# Editing a nanobody against a Tremellales HscB-domain protein

The target was the co-chaperone HscB C-terminal oligomerisation domain-containing protein from Tremellales.

Target sequence, possibly a single domain: MARELSGRVNKAYDVLGNPLKRAEYILSVHGLRSEETDSLTDPTLLAEILEAREELEEAASHDEVEEIRKANHEKVEETIAAIKEAFSSEPPDFEGARTLAIQLKYWLGLEAAAKEWTPK

Starting nanobody, numbered sequentially like the target: EVQLVESGGGLVQAGGSLRLSCAASGRTFSLRAMGWFRQAPGKERTFVARIYSGITYAYYADSVKGRFTISRDNAKNTVYLQMNSLKPEDTAIYYCAASSGLTLDGGYVYWGQGTQVTVSS

Predicted starting complex, target first:
């Protein structure tokens, strides 16, 4: 009995352990969802994301990719922390969290691209 | 190790505008969030707005949404507060504050000395 409930709690924790999935779940419960056509509207942020992707495509060595990956990881961690704080605000900032979740998707995408990088 | 210096306060009539600046110096690479607080006479310091340095996100107190805009210039280590449509109840000492680390769990650890904003009717 206690073991079965502990197993269900652990499974729920695993599902909610993914910060993006957790954020999307909370947003969906509050009537907010990410549309496939959702995009960032901040030109400065778009330029930053595009610059980071260009740096990865122009990388010539695994050392350069690692530098890019480390910088990107800081973006990922900062965005995750900001989402948590948006949900913990009074009142909760659901629109801000939605915008941050979109940003997190981009930084996670760059992280995946860095993992797939190969020398030319 | 971090110093924060506010400027741009003053006397303004209701409906007017002011722009506050907060210049950070010292070991600013550790700063994650910077923000503005205000303290009206006889009241506790209250939150106004914050902005994150490494990501694009700003958060506002309900009382200032739509009137105040927080922005940053990372190259100058400076945060701004554009205050429009000012009301007498915005009269306060405005303080710049900054956190360190990736979260606000440690709170705002660096504070400026404040700049006075007075809004006359």
């Amino acid at each position: 009995m206690a073991r079965e409930l502990s197993g269900r709690v652990n499974k729920a924790y695993d599902v909610l352990g993914n910060p993006l999935k957790r954020a999307e779940y909370i947003l969906s419960v509050h009537g907010l969802r990410s549309e496939e056509t959702d995009s960032l509207t901040d030109p400065t942020l778009l330029a930053e994301i595009l610059e980071a992707r260009e740096e990865l495509e122009e990388a010539a060595s695994h050392d350069e990719v690692e530098e890019i990956r480390k910088a990107n990881h800081e973006k990922v961690e900062e965005t995750i922390a900001a989402i948590k704080e948006a949900f913990s605000s009074e009142p909760p900032d659901f629109e801000g969290a939605r915008t941050l979740a979109i940003q997190l998707k981009y930084w996670l995408g760059l992280e995946a691209a860095a993992k797939e990088w190969t020398p030319k | 190790e971090v110093q924060l210096v506010e400027s741009g306060g003053g006397l303004v009539q209701a409906g007017g505008s002011l722009r506050l600046s907060c210049a950070a110096s010292g070991r600013t690479f550790s700063l994650r969030a910077m923000g503005w607080f205000r303290q009206a006479p006889g009241k506790e310091r209250t939150f106004v707005a914050r902005i994150y340095s490494g990501i694009t996100y700003a958060y506002y107190a309900d009382s200032v949404k739509g009137r105040f805009t927080i922005s940053r210039d990372n190259a100058k280590n400076t945060v701004y507060l554009q205050m429009n449509s000012l009301k007498p109840e915005d009269t306060a000492i405005y303080y710049c504050a900054a956190s360190s680390g990736l979260t606000l769990d440690g709170g705002y650890v660096y504070w400026g000395q404040g700049t006075q904003v007075t809004v006359s009717s």

Every structure and binding outcome described here was computed, not measured.

## I55R/T56I/Y57S/L104H

All told, this mutant was predicted to bind much more weakly than the starting sequence, and it found no reliable pose. In CDR2, I55 had rested on target E78 and T79, while Y57 lay against target A86, D93, G96 and L100 and hydrogen-bonded to D93. Serine could hardly cover that surface, though the loss could not be pinned on one edit.

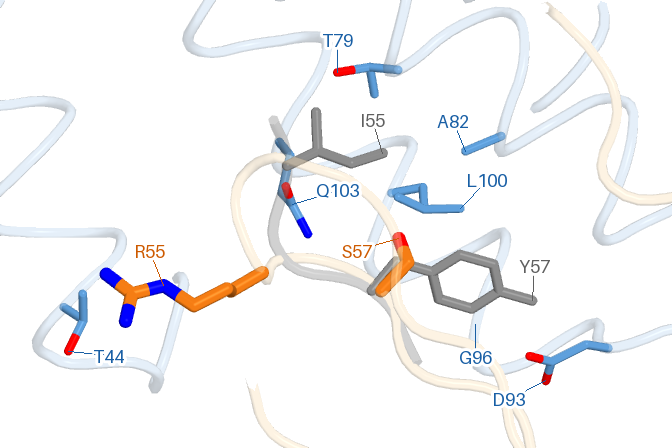
Y57S and I55R on the parent's pose near target T79, D93 and L100, with old side chains gray, new ones orange and target residues blue. The close-ups each come from a single predicted structure, whose polar contacts are dashed; some don't hold up in repeat predictions, and the text doesn't count them.

## R50F

As far as predicted binding went, R50F was strongly detrimental. R50, in CDR2, had hydrogen-bonded to target S89, and without it no convincing complex formed. A phenyl ring offers neither a donor nor a charge, which probably suited this polar spot poorly.

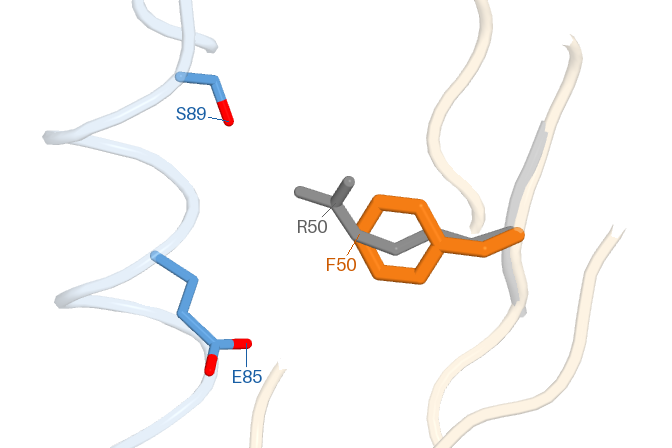
R50F on the parent's pose, beside target E85 and S89.

## R32H

When R32H was introduced, the models showed tighter binding. Arginine at this CDR1 position had only grazed target E78, whereas histidine hydrogen-bonded to target E85. That bond plausibly outweighed the loss of packing between binder T56 and target L45. This mutant became the parent sequence.

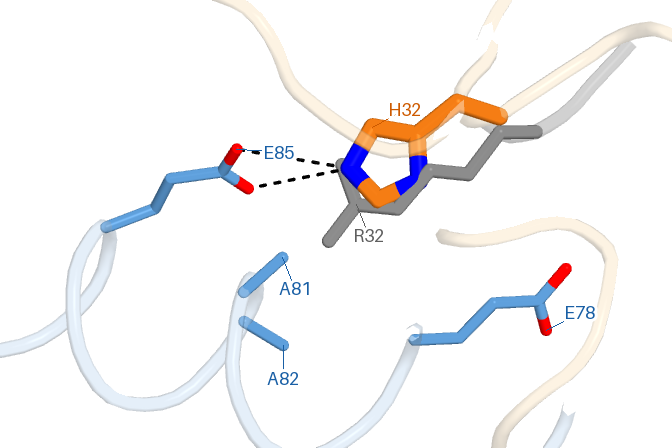
R32H with target E78, A81, A82 and E85.

## H32Y/G54N/Y59I/L104R

Overall, this mutant was expected to bind about as well as the parent sequence, which was retained. The pose shifted, and binder positions 32 and 52 lost their hydrogen bonds to target E85. I59 packed on that glutamate, giving up the tyrosine's contacts with target S89, P91 and D93. Meanwhile R104 in CDR3 added a salt bridge to target E85, and N54 engaged target E78 as well as K75. Gains and losses apparently cancelled.

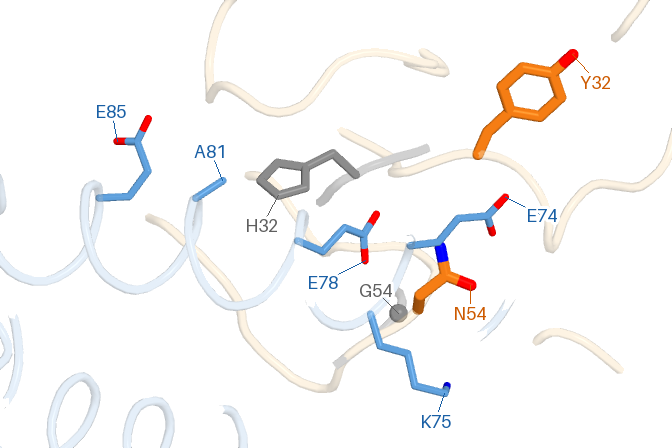
G54N and H32Y near target K75, E78 and E85.

## Y52F

For modelled binding, Y52F was highly unfavorable. The CDR2 ring still packed on target A82 and E85 and now reached E78, but without its hydroxyl it could not hydrogen-bond to E85. Binder H32 and the L104 backbone lost their bonds to that glutamate too, suggesting that the hydroxyl organized a polar network in this pose.

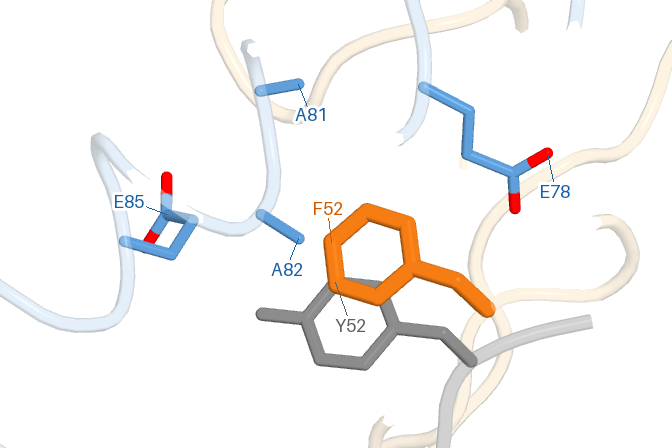
Y52F among target E78, A81, A82 and E85.

## F29S

With F29S, the prediction was far looser binding, with no dependable pose. F29 had made no lasting contact with the target, so contacts did not explain this. Its ring may have supported the CDR1 loop from within.

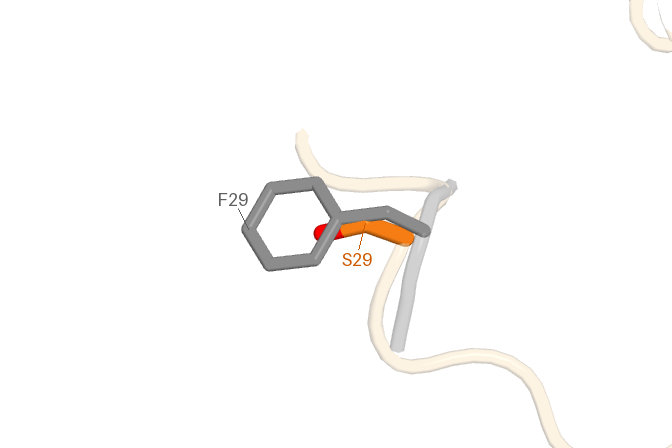
F29S on the parent's pose, with no target residue close enough to draw.

## G54N/Y57K/L102S/L104M

Taken together, these edits were predicted to weaken binding greatly, and the nanobody could not be placed with confidence. Lysine removed the Y57 ring from target A86 and L100, and serine shortened CDR3's L102, which had brushed target E78 and A81. G54N had been tolerated in an earlier combination, so lost nonpolar surface seemed a likelier cause.

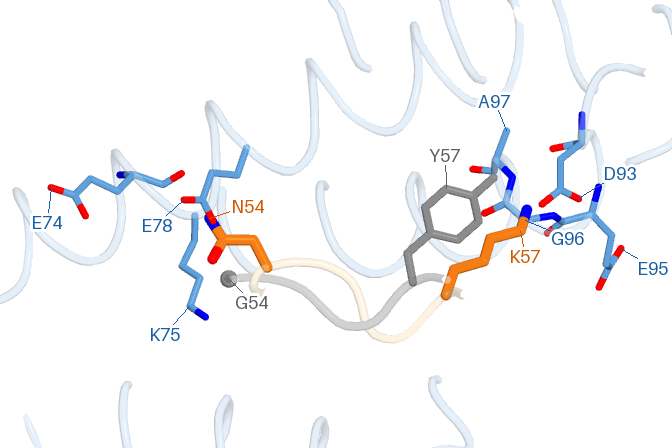
Y57K and G54N on the parent's pose, near target K75, E78, D93 and G96.

## Y52F/G54S/T56P/S100G

In terms of computed binding, this set was very damaging. The S54 backbone bonded to target E78 as well as K75. P56 traded a backbone hydrogen bond to target Q103 for packing on Q103 and L45, and binder position 100 stayed out of steady contact. As with Y52F alone, binder residues 32, 52 and 104 lost their hydrogen bonds to target E85, probably the main cost.

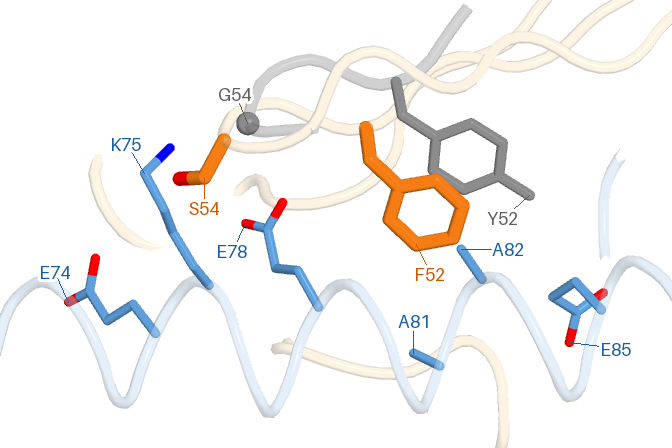
Y52F and G54S with target K75, E78, A82 and E85.

## Y59W

Introducing Y59W gave much looser predicted binding and no well-defined pose. Y59 had packed on target S89 and D93 and hydrogen-bonded to the target's P91 backbone. Since the smaller isoleucine had been tolerated in combination, the indole's bulk may have mattered more than the missing hydroxyl.

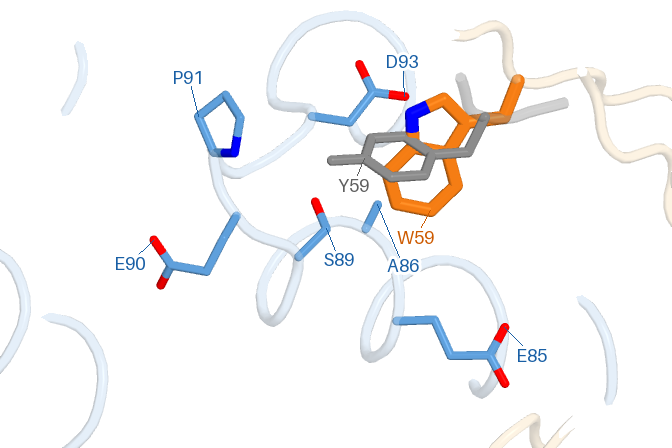
Y59W near target S89, P91 and D93.

## H32R/M34L/Y52F/G54S

On balance, this mutant was predicted to bind more strongly. The pose shifted, and the restored R32 formed salt bridges with target E77 and E78 and a hydrogen bond to the E74 backbone. S54 hydrogen-bonded to target E74 and E78, F52 lay on target E78, A81 and A82, and L34 made no steady contact. Binder R50 now paired with target E85, while Y57 left target A86 and D93.

Y52F and G54S had fared badly together alongside H32, T56P and S100G. Here, with R50 and Y57 engaging target E85, the hydroxyl at binder position 52 was perhaps dispensable. No edit could be credited alone, and all four passed into the new parent sequence.

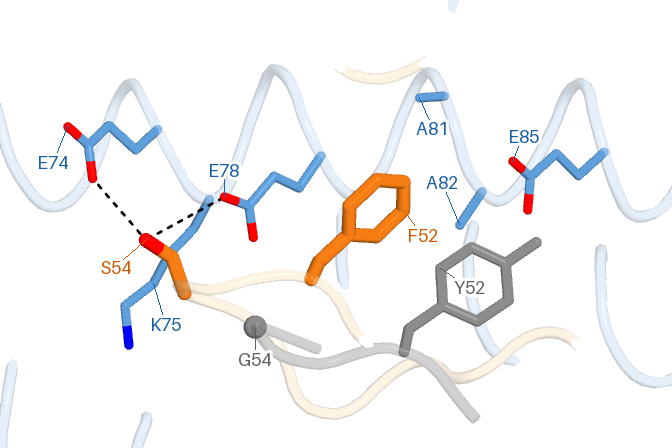
G54S and Y52F with target E74, E78, A81 and A82.

## R32K/R50Y/S53Y/Y57I

Where predicted binding was concerned, these edits were severely detrimental, leaving no credible pose. Tyrosine could not reproduce R50's salt bridge to target E85, nor isoleucine Y57's hydrogen bond to it. K32 kept the charge but lacked arginine's broad guanidinium, which may have been needed to span target E77 and E78.

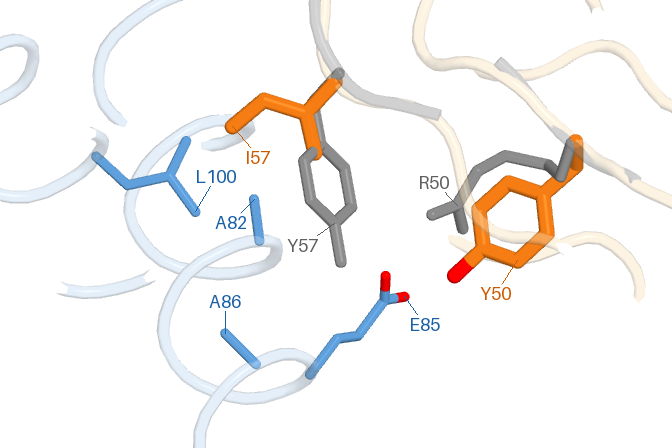
Y57I and R50Y on the parent's pose, near target A82, E85 and L100.

## F52L

Once F52L was introduced, modelled binding loosened. Leucine kept the contact with target E78 but lost A81 and A82, and new packing of binder L102 on target E78 did not make up for it. Small alanines leave a shallow patch on a helix, which a flat ring probably covered better.

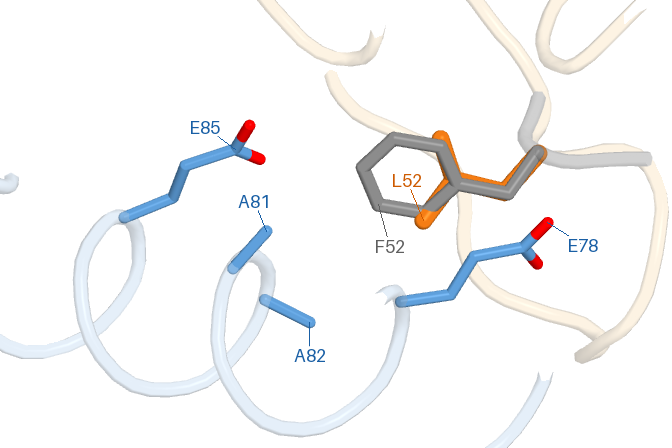
F52L facing target E78, A81 and A82.

## R50N/S53H/S54K/I55K

Altogether, this mutant was expected to bind far more weakly, and it did not settle into a trustworthy pose. N50 lacked the charge to pair with target E85. The lysines replaced S54's short hydrogen-bonding side chain and I55's packing on target K75, E78 and T79. Despite the nearby glutamates, they may have been too long, or repelled by target K75.

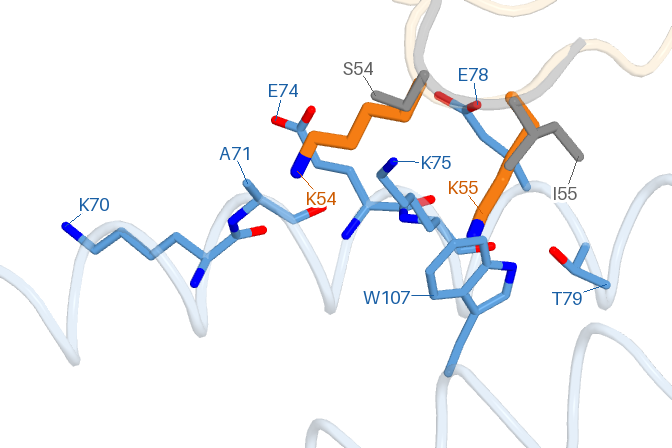
S54K and I55K on the parent's pose, near target E74, K75, E78 and T79.

## R50F/F52L/Y57F/Y59D

For expected binding, this combination was a major setback, with no reliable complex. It removed both R50's salt bridge and Y57's hydrogen bond to target E85, and put an aspartate near that glutamate. Probably that compounded the cost already seen for F52L.

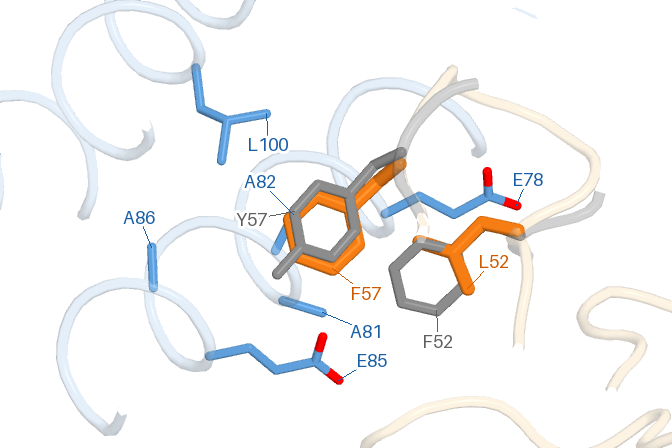
F52L and Y57F on the parent's pose, near target A81, A82, E85 and L100.

## S53D/S54D/I55R/L102I

With these edits, predicted binding was much looser and the pose uncertain. S53 had lain beside target E78, and S54 had bonded to target E74 and E78, so the aspartates probably met repulsion. The other edits could also have disturbed I55's packing, or that of L102 on target E77 and A81.

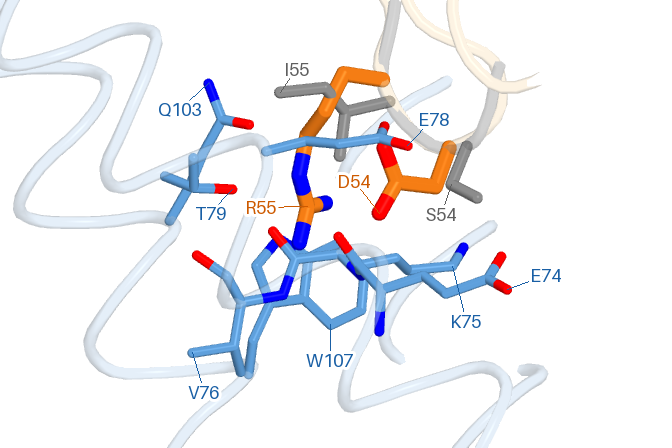
S54D and I55R on the parent's pose, near target E74, K75, E78 and T79.

## The final sequence and what the target favored

The best design came from H32R/M34L/Y52F/G54S. Because position 32 reverted, it differed from the start only by M34L/Y52F/G54S. It was predicted to bind far better than the starting nanobody, with moderate confidence in the interface.

Final sequence: EVQLVESGGGLVQAGGSLRLSCAASGRTFSLRALGWFRQAPGKERTFVARIFSSITYAYYADSVKGRFTISRDNAKNTVYLQMNSLKPEDTAIYYCAASSGLTLDGGYVYWGQGTQVTVSS

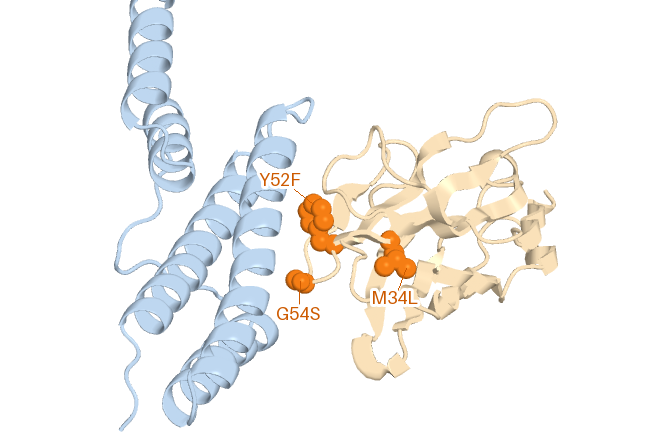
The final complex, with the target pale blue, the binder pale orange and side chains that differ from the start as orange spheres.

The predictions favored a binder matched to the acidic helical face running from target E74 to E85. Arginines at binder positions 32 and 50 paired with target E77/E78 and E85, respectively, and a small hydrogen-bonding residue at binder position 54 served target E74 and E78. Binder Y57 supplied a hydroxyl for target E85 and a ring for target A82 and L100, while binder I55 and L102 added aliphatic packing. Binder position 52 needed an aromatic ring over the target's alanines: tyrosine in the earlier pose, though phenylalanine served in the final one.

The predictions argued against replacing binder R50 with an uncharged residue, losing the ring at binder position 29 or 52, or placing tryptophan at 59. Less certainly, since these edits came only in combinations, they disfavored replacing binder Y57, adding acids at 53 and 54, and putting long basic side chains at 54 and 55.